Client: A glutamate sits on a strand of my target, amid serines, threonines and hydrophobic side chains. The target is Glycopeptide from Agaricomycotina, possibly one domain of it: MAYSRIFTALVASAIVFAGVNAESHTVTFVNNCGFGTPLLKANGQTLSTGGSVTFGGSLISAIAFLQTGSCGDNGEGCTLIETTLVNPTSPGSGSSTDISLIPPHSFSVTSGFGYFDGCDGAGADCTDANCPDAFHTSGQTGVQVACQSDNVNLAITFCD

My starting minibinder is: MKKTKLVIWFVIDEDGDEAYNYKLVDEDADDDDLDDDEGVLYKGRISVSQLKNQNGEYSDEAVILYALYRLQFAVPRGQLDEDDTDNIEVILR

Consultant: That glutamate is E82, which forms a salt bridge with binder R77. All structures and binding outcomes here are computed predictions, not measurements. Each variant is compared with the parent sequence, the best design so far.

Client: Binder Y69, on the first helix, rests against target T84. Does Y69->D weaken the interaction?

Consultant: No, the predicted interaction tightens greatly, and D69 enters the parent sequence. It hydrogen-bonds to target S61 and T84, whose hydroxyls probably suit a small carboxylate better than a ring. Binder R70 gains a salt bridge to target E82, while binder Q72 loses its bond to S61.

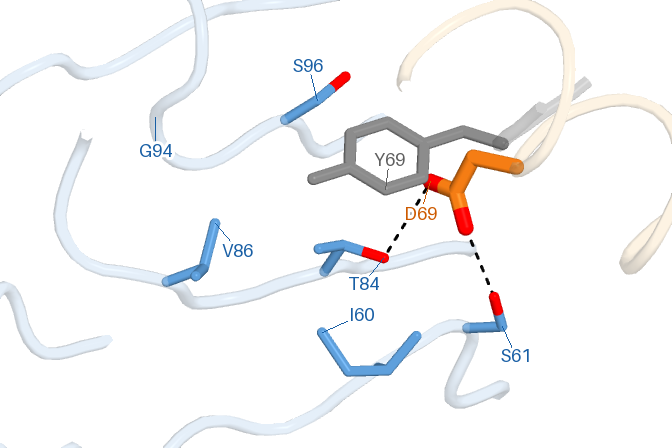
Y69->D, with the old side chain gray, the new one orange, and target residues including S61 and T84 blue. Only one of the repeated predictions is pictured each time, with dashes for its possible hydrogen bonds; only those that persist from model to model count as bonds in the text.

Client: On the same helix, Y66 now touches target Q144. Explain briefly how Y66->N changes binding.

Consultant: It boosts predicted binding and is carried forward. N66 hydrogen-bonds to Q144, suggesting that one amide suits the other. Binder R45 also gains a backbone hydrogen bond with target S138, though binder Q50 and E57 lose contacts.

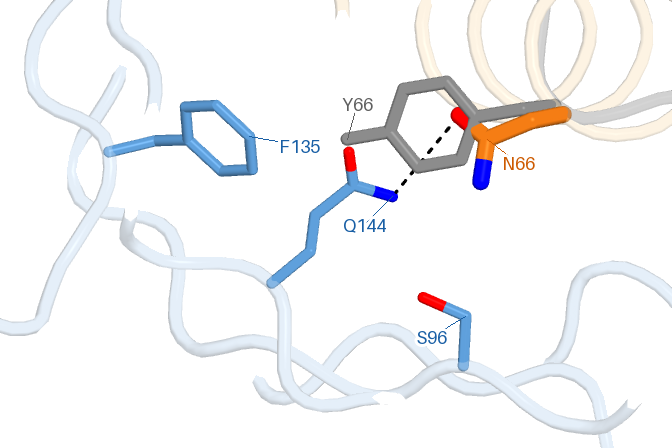
Y66->N beside target S96, F135 and Q144.

Client: Binder F73 lies against target S61, I63, E82 and T83. What's the verdict on F73->N?

Consultant: Unfavourable, with much weaker predicted binding. N73 keeps only E82, and binder R77 loses target I102 and P104. The ring probably fills a space that asparagine cannot.

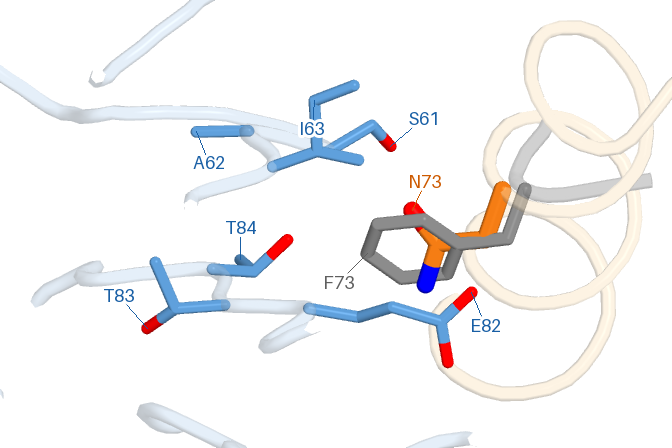
F73->N among target S61, I63, E82 and T83.

Client: I46, on the binder's third strand, grazes target T141 and Q144. Weaker or stronger: the binder with I46->V?

Consultant: Neither, by prediction, so the parent sequence stays. Valine grazes the same pair, so the missing carbon apparently contributes little.

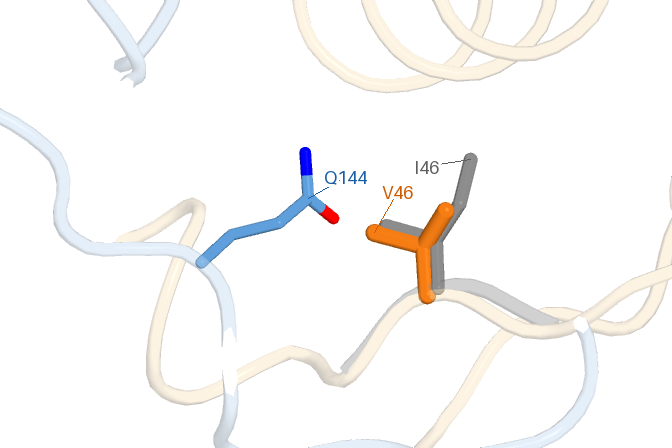
I46->V near target Q144.

Client: Binder R70 forms salt bridges with target E82 and D98 and touches Q144. Does R70->Y weaken the interaction?

Consultant: Yes, it weakens the modelled interaction sharply. Tyrosine meets target F135 and hydrogen-bonds to Q144, but that seems poor compensation for removing a positive charge beside acidic residues.

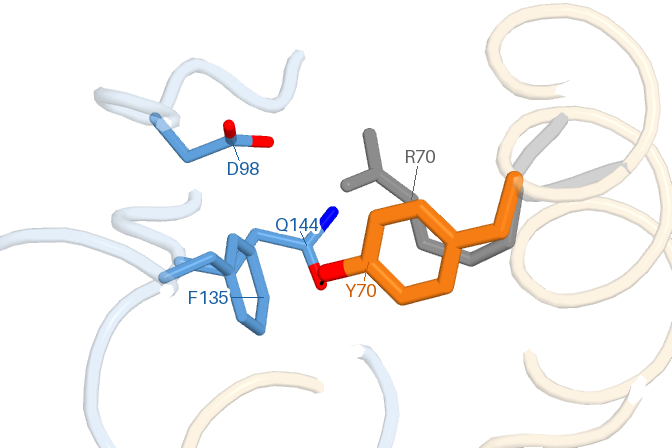
R70->Y with target D98, F135 and Q144, the old binder laid onto the new pose.

Client: A62, early in the binder helix, sits against target loop residues G92 and S93. How does A62->L change binding?

Consultant: It erodes predicted binding severely. The variant cannot be placed reliably, so its contacts are unknown. Leucine may be too bulky so near the loop.

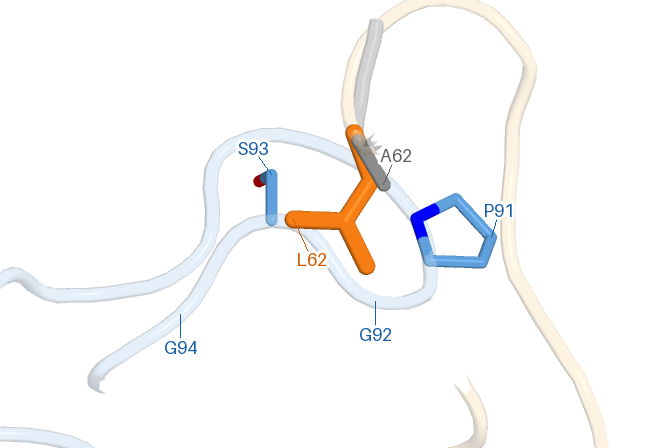
A62->L laid onto the earlier design's pose, beside target G92 and S93.

Client: Q50, in a binder loop, touches target Q144. What's the verdict on Q50->F?

Consultant: Favourable: predicted binding improves, and F50 joins the parent sequence. The ring lies across target S96, Q144, V145 and A146, probably burying more nonpolar surface. Binder R70 gives up its contact with Q144.

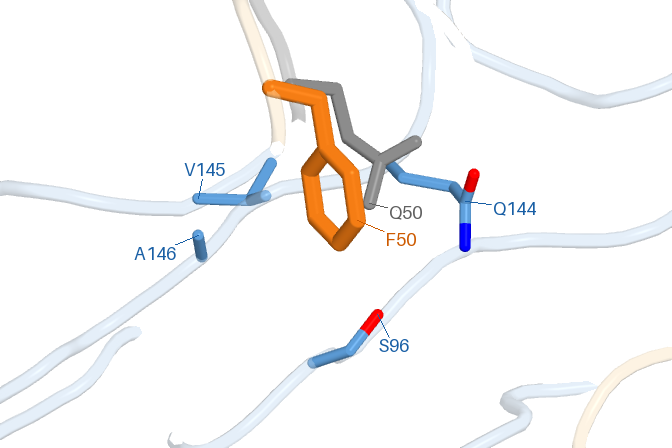
Q50->F with target S96, Q144, V145 and A146.

Client: Binder S47, on the third strand, contacts target T141. Weaker or stronger with S47->A?

Consultant: Neither, as modelled, and serine stays. Alanine keeps that contact, so the hydroxyl looks dispensable.

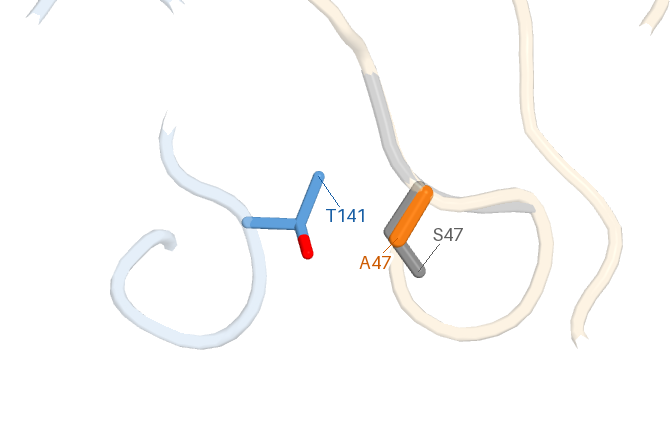
S47->A beside target T141.

Client: Binder loop residue Q79 hydrogen-bonds to the backbone of target P103. Does Q79->E weaken the interaction?

Consultant: No, the predicted interaction is essentially unaffected, and Q79 remains. Glutamate cannot donate that bond and only skims target I102 and P103, so the bond seems to matter little.

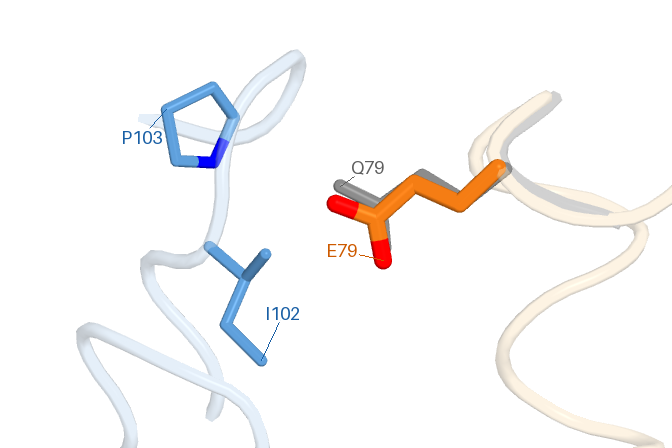
Q79->E near target I102 and P103.

Client: G44, on the binder's third strand, just brushes target S138 and G139. Explain how G44->L changes binding.

Consultant: It erodes computed binding badly. No dependable arrangement of the complex emerges, so contacts offer no explanation. A large side chain might crowd the target loop or disturb the binder's own fold.

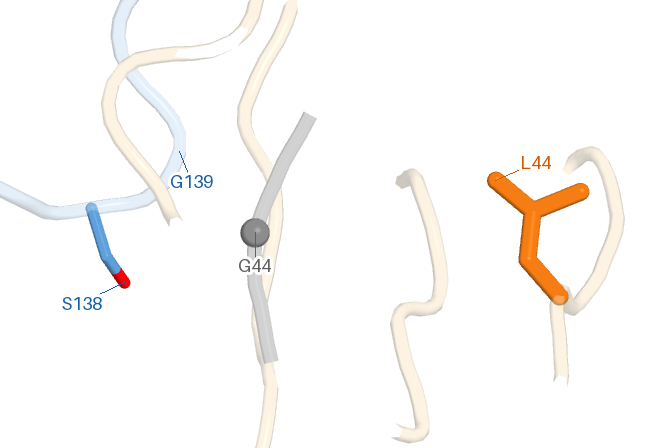
G44->L laid onto the earlier design's pose, by target S138 and G139.

Client: Back to binder A62, against target G92 and S93. What's the verdict on A62->Y?

Consultant: Unfavourable, with far weaker binding expected. Tyrosine still touches both, but binder E61 loses its hydrogen bond to target T89. Taken with leucine, this suggests that bulk here keeps the helix from seating well.

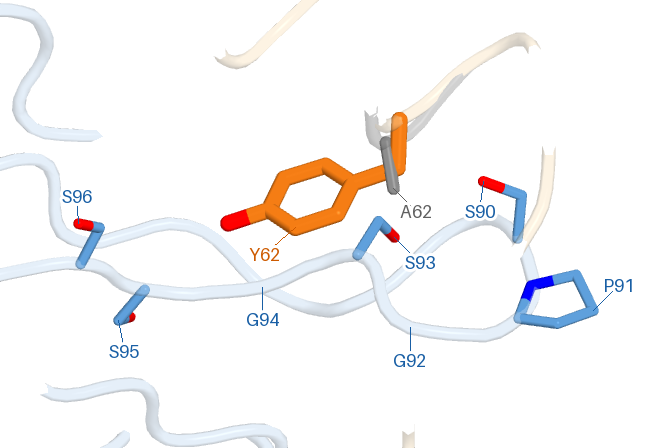
A62->Y alongside target residues S90 through S96.

Client: Binder R45 touches target G139 and T141 and pairs backbone to backbone with S138. Weaker or stronger: the binder with R45->H?

Consultant: Much weaker, by prediction. Histidine keeps G139 and T141, but the backbone bond goes, as does the bond from binder N66 to target Q144. The new side chain may shift how the strand and helix sit.

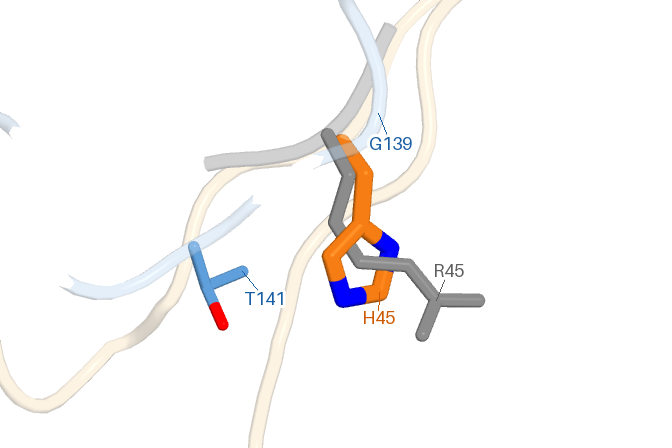
R45->H beside target G139 and T141.

Client: E57, in a binder loop, scarcely reaches target P91 and G92. Does E57->D weaken the interaction?

Consultant: No, the computed interaction is about the same, and E57 stays. Aspartate settles against P91, but with the charge preserved, this is probably a minor adjustment.

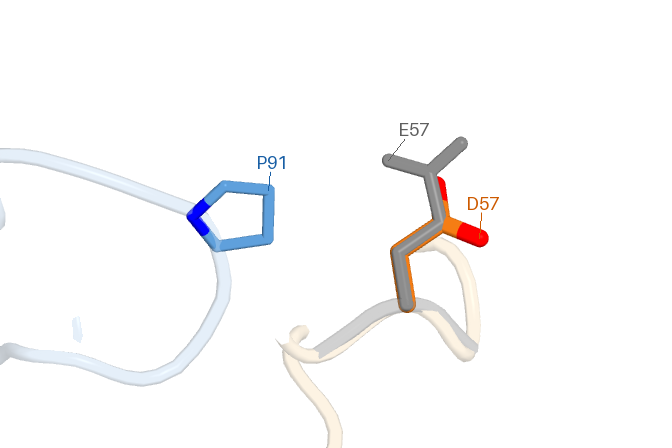
E57->D near target P91.

Client: N87, on the binder's fourth strand, has no consistent target contact. How does N87->E change binding?

Consultant: It leaves predicted binding as is and isn't adopted. Glutamate finds no lasting partner either, which probably explains why.

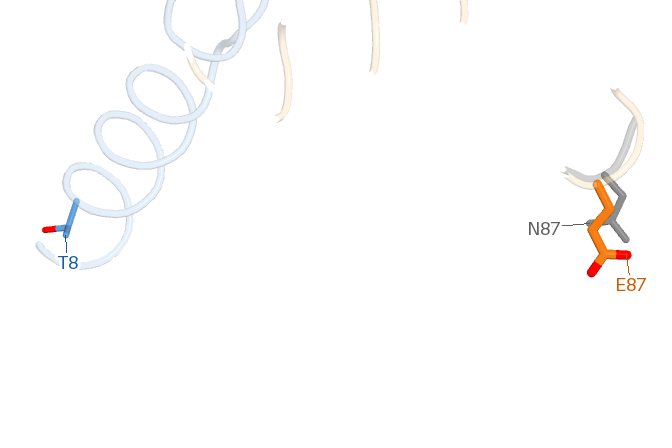
N87->E with target T8.

Client: Binder F50 covers target S96, Q144, V145 and A146. What's the verdict on F50->E?

Consultant: Unfavourable, with weaker modelled binding. Glutamate moves toward target T141 and hydrogen-bonds to the backbone of G142, V143 and Q144, leaving S96, V145 and A146. Since glutamine also trails phenylalanine, covering that patch seems worth more than polar bonds.

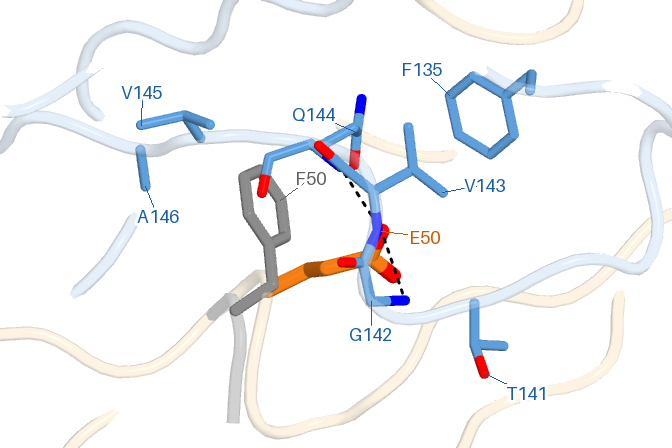
F50->E alongside target residues T141 through A146.

Client: R93, at the binder's tail, makes no lasting contact with the target. Weaker or stronger with R93->K?

Consultant: Neither is predicted, so arginine stays. Lysine is similarly unengaged and keeps the charge, so presumably little changes at the interface.

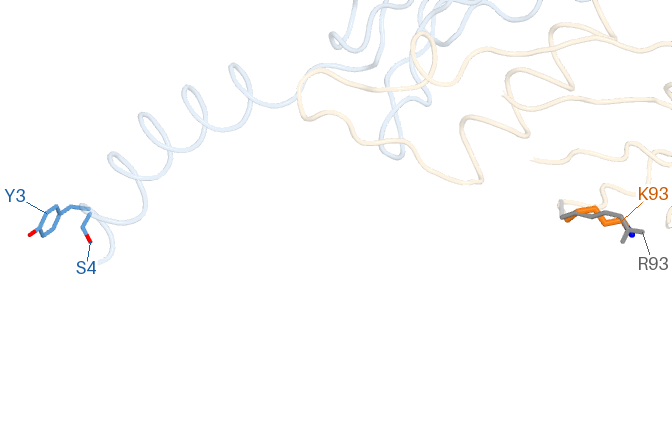
R93->K with target Y3 and S4.

Client: Binder Y42, on the third strand, leans on target S138. Does Y42->M weaken the interaction?

Consultant: No, the modelled interaction is essentially unaffected, and Y42 remains. Methionine only brushes S138, and binder Q79 loses its bond to target P103, which again looks expendable.

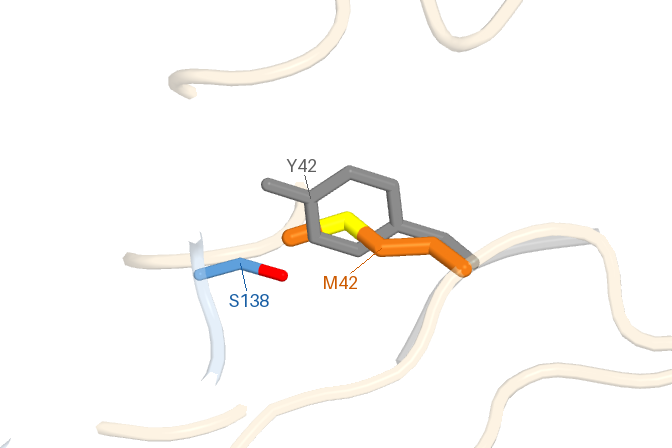
Y42->M beside target S138.

Client: V90, on the binder's fourth strand, touches target F7. Explain briefly how V90->I changes binding.

Consultant: It leaves computed binding as is, and valine stays. Isoleucine holds no consistent target contact, suggesting that this touch on F7 adds little.

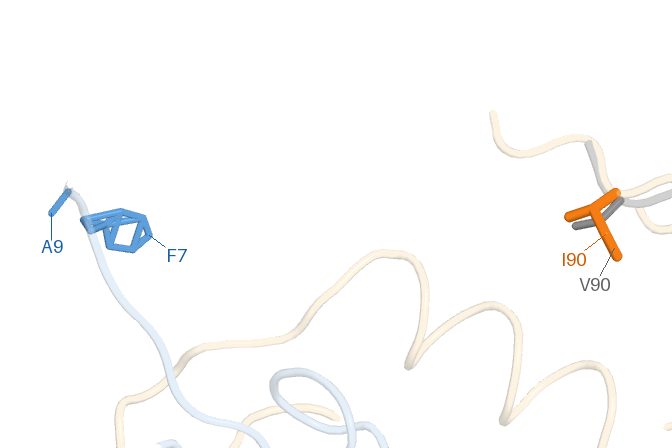
V90->I near target F7 and A9.

Client: Which design is best overall, and what does this target want?

Consultant: The best carries Y69->D + Y66->N + Q50->F and is predicted to bind far better than the start, with a confidently modelled interface: MKKTKLVIWFVIDEDGDEAYNYKLVDEDADDDDLDDDEGVLYKGRISVSFLKNQNGEYSDEAVILNALDRLQFAVPRGQLDEDDTDNIEVILR

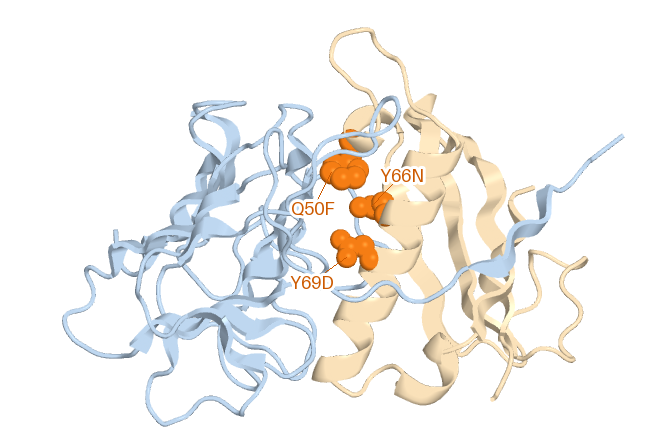
The final complex, with the target pale blue, the binder pale orange, and Y69->D + Y66->N + Q50->F as orange spheres.

Consultant: The predictions favour a binder helix that matches the target's polar groups: aspartate at 69 for target S61 and T84, asparagine at 66 for Q144, and arginine at 70 for E82 and D98. Binder R77 also pairs with E82, though no variant tests it. They favour phenylalanine at binder positions 73 and 50, over target I63 and over V145 and A146 respectively, and arginine over histidine at 45, along the target's S138 loop.

Binder positions 42, 46, 47, 57, 79, 87, 90 and 93 each tolerate the one mutation tried, without predicted gain. The changes to avoid are bulky side chains at binder G44 and A62, loss of the charge at R70, and polar replacements for F50 or F73.